Engineer: A tyrosine on one of the target's helices marks this site, with serines and leucines nearby. The target is an exosome protein from a Nitrososphaerales archaeon: MNFSSIEITWLVHATENGDRIVKNLVELFLLSKDSIESYDLKGHFGNPILFHRARLTGDEADKFVYSLFSSLSDTNKKVLNLELSKYLDEHGALYIRIDKQSLCEGKVGMSEVDTIRIRLKPRSGLKPHKKLEYYRRLLS

The starting binder is a nanobody, numbered sequentially rather than by an antibody scheme: QVQLQESGGGLVQAGGSLRLSCAASGNTSGIYYMGWYRQAPGKEREFVAGIIRGVTFYADSVKGRFTISRDNAKNTVYLQMNSLKPEDTAVYYCAALKQGLVGSYWGQGTQVTVSS

A model of the two together, with the target as the first chain:
Amino acid sequence: MNFSSIEITWLVHATENGDRIVKNLVELFLLSKDSIESYDLKGHFGNPILFHRARLTGDEADKFVYSLFSSLSDTNKKVLNLELSKYLDEHGALYIRIDKQSLCEGKVGMSEVDTIRIRLKPRSGLKPHKKLEYYRRLLS
Amino acid sequence: QVQLQESGGGLVQAGGSLRLSCAASGNTSGIYYMGWYRQAPGKEREFVAGIIRGVTFYADSVKGRFTISRDNAKNTVYLQMNSLKPEDTAVYYCAALKQGLVGSYWGQGTQVTVSS
């Protein structure tokens, strides 16, 4: 187990089907529905905006990681692998953004806008090169 | 496009063992997840065990008693069920996920009945 935690966040705007997003995430990434917290945020014009957060550890984190990396297309994995440093923060946590609209359409894709944001936090004590080796193994 | 066929269910006494099989056929390219779920009468379907690229996962209720394995050459997943309890009585379903797509493929299920 090389991750201490996985954090998954997304917004649901008033015009979106939030239940469909949750259903697809649960099924695709093997999430427990009990791990999802929801917060009502108000938008600039008072329209409801829901903020969702799931934090996974242990077996749930392992399942999610293997499902996530296995669900990505070969093209998306190549992009992540070639540009891996772009998706890491200063502590070696890996950030992956799944396109929310594609997910609603039954497909798995990456994008930079209106995304399911995934932060993979490596366990403490891993040296930087070991984190990179593990990420590249997941992407292979 | 993917067909899943379960087999190996039946009637067994408590403490006994069964081995379930699920064979995938059709367009099996890109299947990365296969798993077992079960549904007892009047209850929701629940996760039992799953395998992703050789890594196995289990529900707490079956850890130490059930073992999932996969034969990649045959596109077949197995569930070895030991120390069976009456509470394990259910229809057992096989499911699969494919790379790049949302949505599971499901088998028709196989009945497991554990008598006390």

Analyst: That is target Tyr66, which the nanobody's CDR2 loop covers while CDR3 hydrogen-bonds to nearby backbone. Every structure and outcome here is computed, not measured.

Engineer: Suppose the first step introduces p.Ile52Met and p.Gly100Gln into the binder. What happens to binding?

Analyst: Predicted binding drops sharply. Ile52 in CDR2 rests against target Tyr66 and Ser67, and Gly100 in CDR3 makes backbone hydrogen bonds with target Ser71 and Val108. The variant has no reliable placement, and the two effects can't be separated.

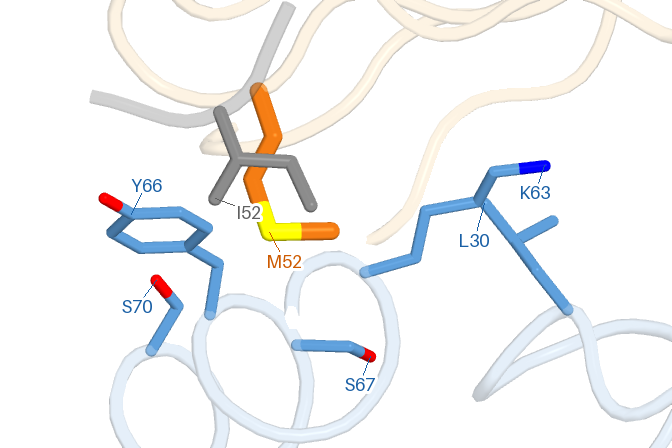
The p.Ile52Met change near target Tyr66 and Ser67, with the old side chain gray, the new one orange and target residues blue. In every panel, a dashed line is a polar contact in that particular model; the text counts only contacts that most of the models share.

Engineer: If p.Tyr32Leu were made in CDR1, would binding suffer?

Analyst: Yes, badly, the prediction says. Tyr32 lies against target Ser70 and Ser71, and with leucine the docking becomes uncertain. That polar patch may favor a broad ring with a hydroxyl.

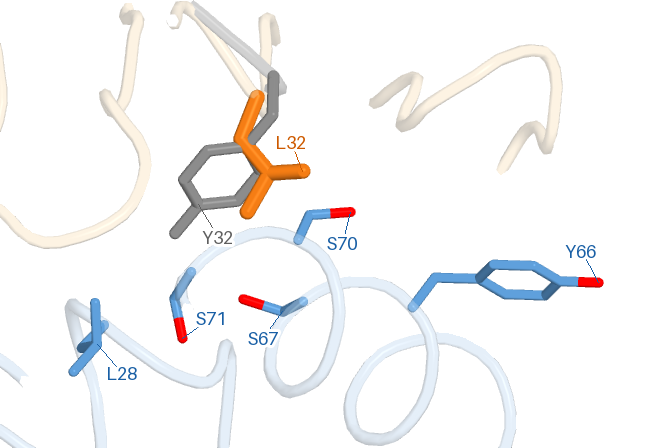
The p.Tyr32Leu variant laid onto the earlier pose, near target Ser70 and Ser71.

Engineer: Is p.Leu101Gln in CDR3 tolerated?

Analyst: No, the predicted loss is large, with no dependable pose. Leu101 only grazes target Leu28, Gly106 and Val108, so its contacts explain little. It may support the loop's shape.

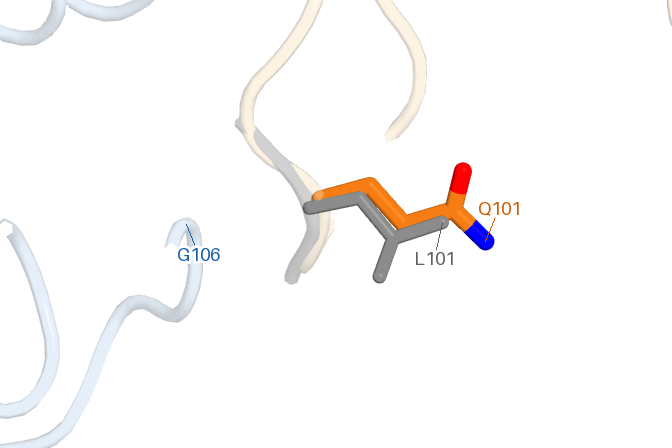
The p.Leu101Gln change beside target Gly106.

Engineer: If the binder carried p.Tyr32Thr, would binding get stronger?

Analyst: No, it is expected to weaken greatly, leaving the placement unresolved. Threonine offers target Ser70 and Ser71 a hydroxyl, but probably lacks tyrosine's reach and surface.

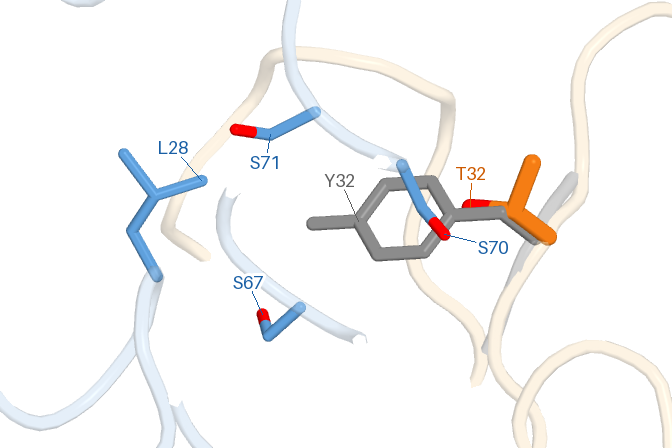
The p.Tyr32Thr variant laid onto the earlier pose, near target Ser70 and Ser71.

Engineer: What does p.Ser104Arg in CDR3 do to binding?

Analyst: Predicted binding increases, making this the current lead. Serine's hydrogen bond to target Glu27 gives way to arginine lying against that residue. A long, positive side chain plausibly suits the acidic neighbor, though no salt bridge appears.

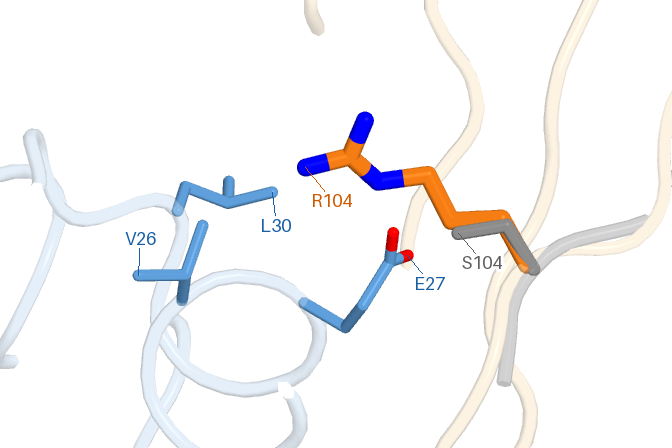
The p.Ser104Arg change near target Glu27 and Leu30.

Engineer: Would p.Tyr32Thr with p.Val55Ser hurt the current lead?

Analyst: Yes, modelled binding falls steeply, and no trustworthy pose emerges. Besides removing the ring next to target Ser70 and Ser71, this step makes a hydrophobic CDR2 contact with target Tyr66 polar. Thr32 is already damaging alone, so Ser55's share is unknown.

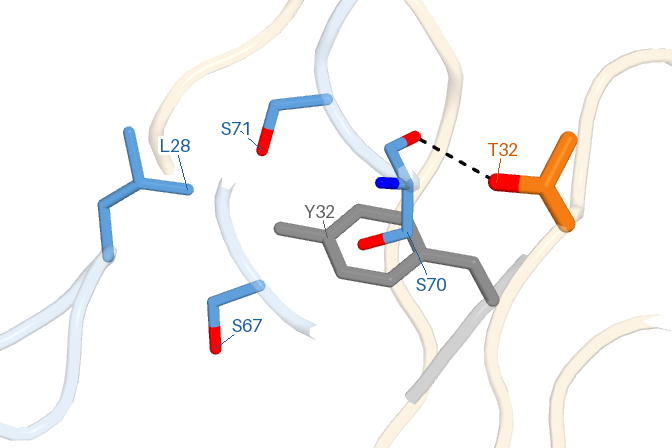
The p.Tyr32Thr change near target Ser67, Ser70 and Ser71.

Engineer: Are p.Met34Ile, p.Lys98Arg and p.Gly100Glu tolerated together?

Analyst: Yes, and predicted affinity improves, so all three carry forward. Positions 34 and 98 make no lasting target contact before or after. Glu100 keeps the backbone bonds and adds contact with target Ser73. Binder Arg53 loses a hydrogen bond to target Ser70 but also escapes the like charge of target Lys77. No single change can take the credit.

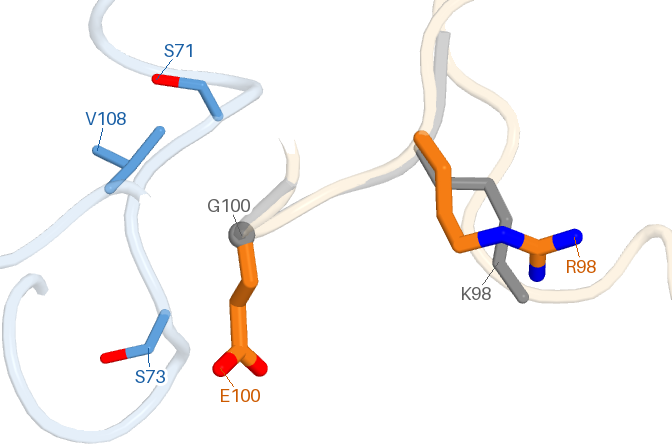
The p.Gly100Glu and p.Lys98Arg changes, with target Ser71, Ser73 and Val108.

Engineer: Would p.Gln99Arg in CDR3 strengthen binding?

Analyst: No, it weakens in the prediction. Gln99 hydrogen-bonds to target Asp74 and the backbone of target Leu72. Arginine forms a salt bridge with Asp74, but gives up the backbone bond and approaches positive target Lys77, which may outweigh the gain.

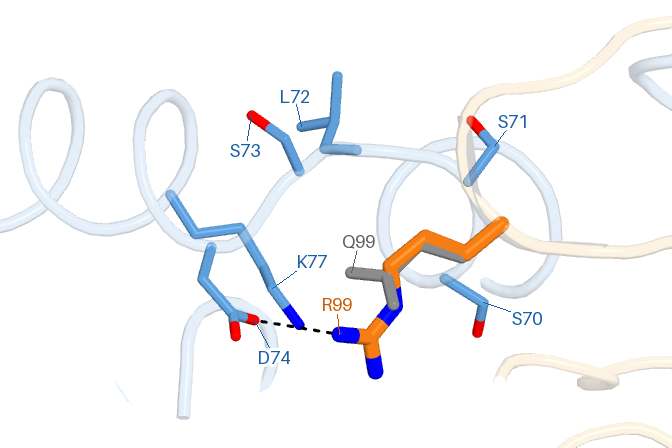
The p.Gln99Arg change near target Leu72, Asp74 and Lys77.

Engineer: What happens with p.Glu100Leu and p.Leu101Phe?

Analyst: Computed binding decreases greatly, with no convincing pose. Glu100 holds the backbone bonds to target Ser71 and Val108, while Leu101 brushes target Gly106 through Val108. The new hydrophobic pair may disturb that stretch of CDR3, though either change could be responsible.

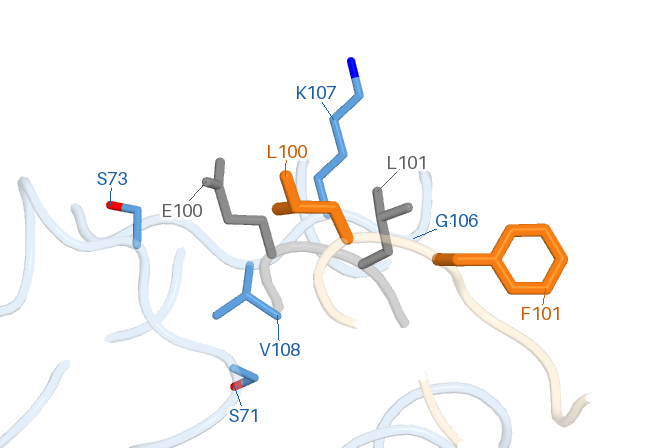
The p.Glu100Leu and p.Leu101Phe changes near target Ser71, Ser73 and Val108.

Engineer: If p.Ile52Phe and p.Phe57Tyr were made in CDR2, would binding suffer?

Analyst: Yes, the predicted loss is severe and the docking unreliable. Ile52 meets target Tyr66 and Ser67, and Phe57 meets target Asp62, Lys63 and Tyr66. Both side chains grow, so crowding is a possible cause.

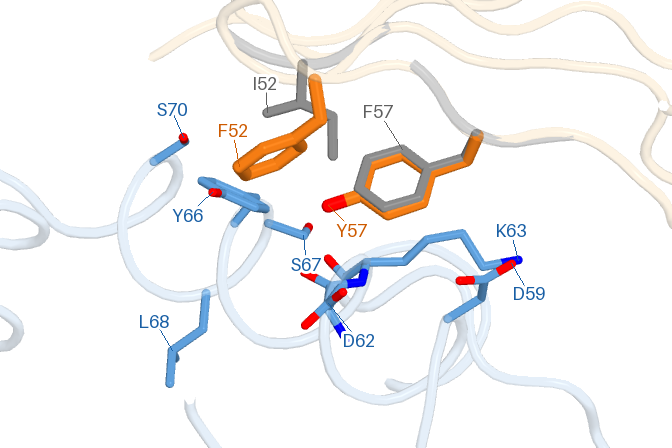
The p.Ile52Phe and p.Phe57Tyr variant laid onto the earlier pose, near target Lys63, Tyr66 and Ser67.

Engineer: Is p.Ile52Val tolerated?

Analyst: No, predicted affinity declines. Valine still touches target Tyr66 but no longer reaches Ser67. Isoleucine's extra carbon seems to fill useful space.

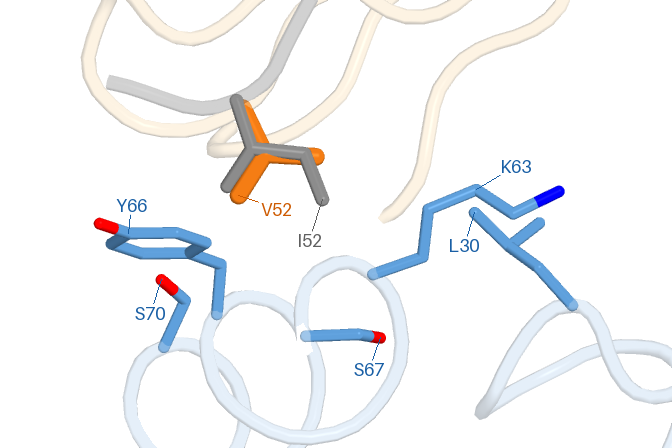
The p.Ile52Val change beside target Tyr66 and Ser67.

Engineer: With p.Gly54Glu and p.Val55Phe in CDR2, would binding get stronger?

Analyst: Yes, it is predicted to, and both join the current lead. Val55 touches only target Tyr66, whereas Phe55 also covers Asp62 and Lys63. Binder Phe57 trades target Asp62 for Leu30. Position 54 has no steady contact either way, so the larger ring is a likely contributor, though it isn't tested alone.

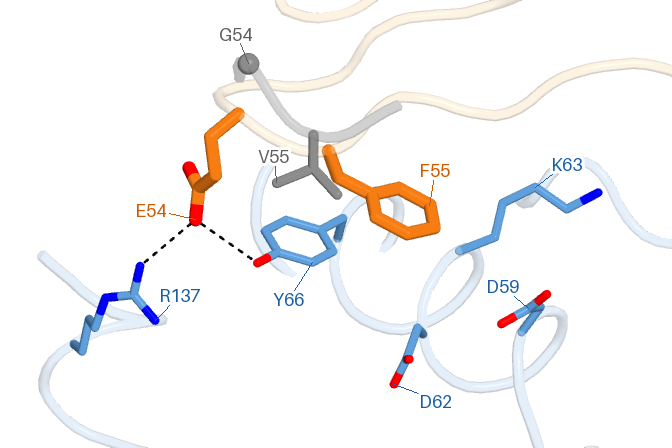
The p.Val55Phe and p.Gly54Glu changes near target Asp62, Lys63, Tyr66 and Arg137.

Engineer: What follows from p.Tyr32Ile, p.Phe57Tyr and p.Gln99Phe?

Analyst: Predicted binding decreases, and the nanobody docks differently. Ile32 and Phe99 land on target Phe51, and Tyr57 hydrogen-bonds to target His13. Phenylalanine cannot make Gln99's bonds to target Leu72 and Asp74, and the Tyr32 ring is gone, which may release the original site.

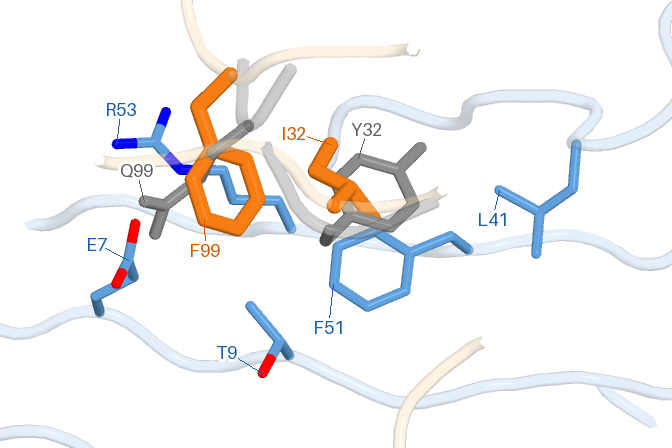
The p.Gln99Phe and p.Tyr32Ile changes near target Phe51 and Arg53, with the old binder laid onto the new pose.

Engineer: Would p.Tyr33Asn in CDR1 harm binding?

Analyst: No, modelled binding actually improves, and it carries forward. Tyr33 leans on target Leu30, while Asn33 has no steady contact. Framework Phe47 now meets Leu30, and binder Arg53 hydrogen-bonds to the backbone of target Arg137 and Leu138, although binder Phe57 leaves Leu30 and Arg104 leaves target Glu27. Removing bulk may let the nanobody settle better.

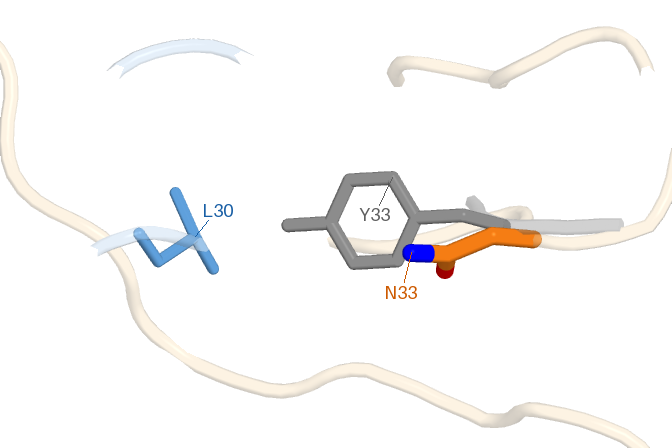
The p.Tyr33Asn change beside target Leu30.

Engineer: Are p.Gln99Arg and p.Leu101Phe tolerated together?

Analyst: No, predicted affinity falls a long way. Arg99 again swaps the target Leu72 backbone bond for a salt bridge to Asp74, close to Lys77. Phe101 presses on target Lys107, replacing leucine's light, wider touch. Every variant so far that replaces Leu101 fares poorly, hinting that leucine suits this loop.

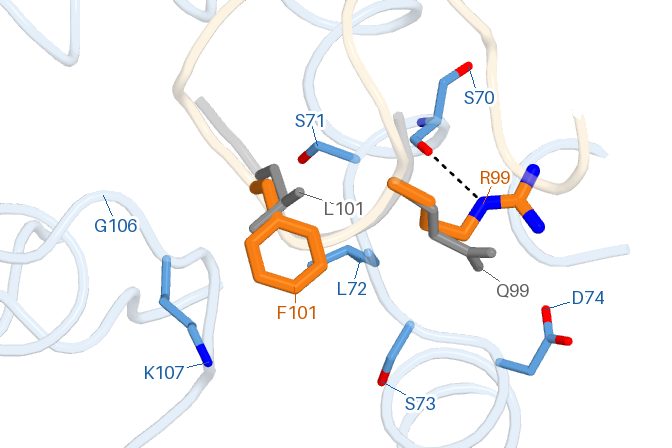
The p.Gln99Arg and p.Leu101Phe changes near target Asp74, Gly106 and Lys107.

Engineer: If the binder carried p.Gln99Arg with p.Glu100Ser, would binding strengthen?

Analyst: Yes, the prediction improves, giving a new current lead with a shifted pose. Arg99 loses the target Leu72 bond but bridges to Asp74, now without crowding Lys77. Ser100 drops the target Ser73 contact and keeps both backbone bonds. Binder Gly35 and Phe47 gain contact with target Tyr66, while Ile52 leaves target Ser67. Arginine's value apparently depends on its surroundings, perhaps including a smaller neighbor.

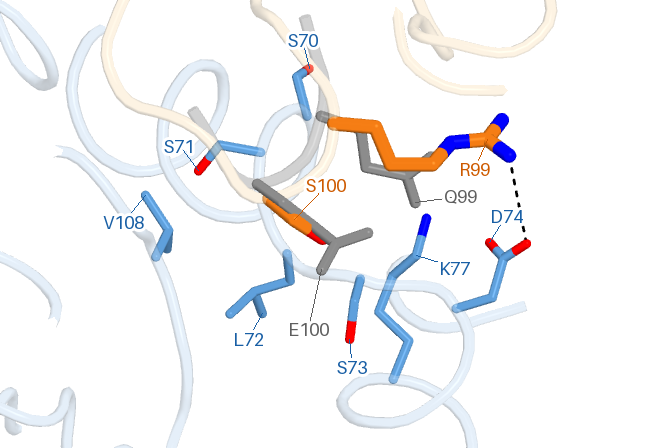
The p.Glu100Ser and p.Gln99Arg changes near target Ser71, Asp74, Lys77 and Val108.

Engineer: What do p.Asn33Lys and p.Ile34Met do in CDR1?

Analyst: They sharply reduce predicted binding and leave the pose uncertain. In the shifted lead, Asn33 touches target Tyr66 and hydrogen-bonds to Ser70, while Ile34 only skims Tyr66. Lysine may be too long there, but its effect isn't isolated.

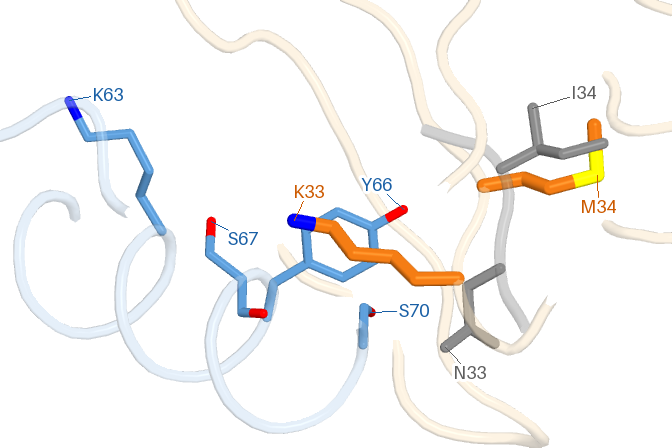
The p.Asn33Lys and p.Ile34Met variant laid onto the earlier pose, near target Tyr66 and Ser70.

Engineer: If p.Gly35Arg and p.Phe55Leu were made, would binding suffer?

Analyst: Yes, heavily by prediction, with no credible placement. Gly35's backbone hydrogen-bonds to target Tyr66, possibly leaving no room for arginine. Phe55 now lies against target Tyr134, Arg137 and Leu138, where leucine would offer less surface. Either could matter.

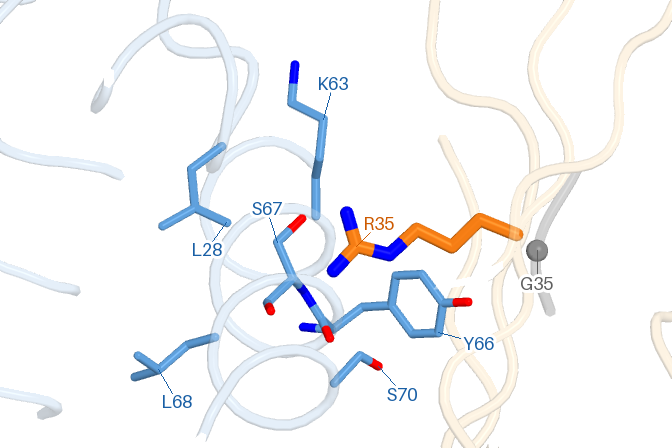
The p.Gly35Arg variant laid onto the earlier pose, near target Tyr66 and Ser67.

Engineer: Which design comes out best overall?

Analyst: The current lead, with a confidently modelled interface and far better predicted binding than the start. It carries p.Tyr33Asn, p.Met34Ile, p.Gly54Glu, p.Val55Phe, p.Lys98Arg, p.Gln99Arg, p.Gly100Ser and p.Ser104Arg: QVQLQESGGGLVQAGGSLRLSCAASGNTSGIYNIGWYRQAPGKEREFVAGIIREFTFYADSVKGRFTISRDNAKNTVYLQMNSLKPEDTAVYYCAALRRSLVGRYWGQGTQVTVSS

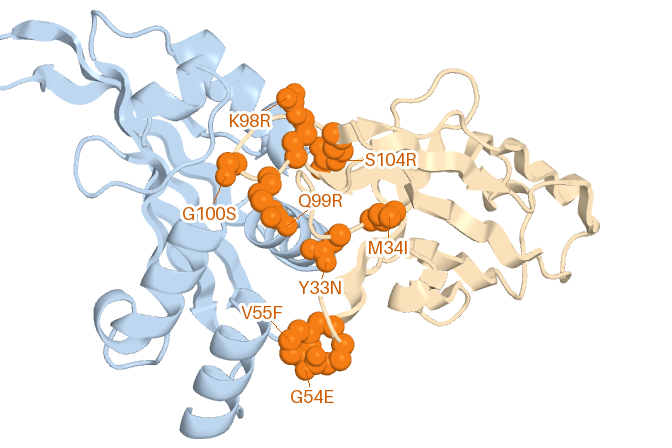
The whole final complex, with the target pale blue, the binder pale orange and side chains that differ from the start as orange spheres.

Engineer: So what does this target want from a binder?

Analyst: The predictions favor enclosing target Tyr66 with hydrophobic binder residues, here Phe47, Ile52, Phe57 and Leu97, beside compact Asn33 and Gly35. They favor Tyr32, which ends up hydrogen-bonding to target Leu72 and Asp74. In the best design, aromatic Phe55 covers target Tyr134 and Leu138, and acidic Glu54 pairs with target Arg137.

In CDR3, they favor backbone bonds from Ser100 and Val102 to target Ser71, Val108 and Gly106, with Leu101 retained between them. Arginine suits position 104, near target Glu27, and suits position 99 when it reaches target Asp74 clear of Lys77. They argue against replacing Tyr32 or Leu101 and against shortening Ile52. Less certainly, since those changes come in pairs, they also discourage bulky side chains at 33, 35 and 52.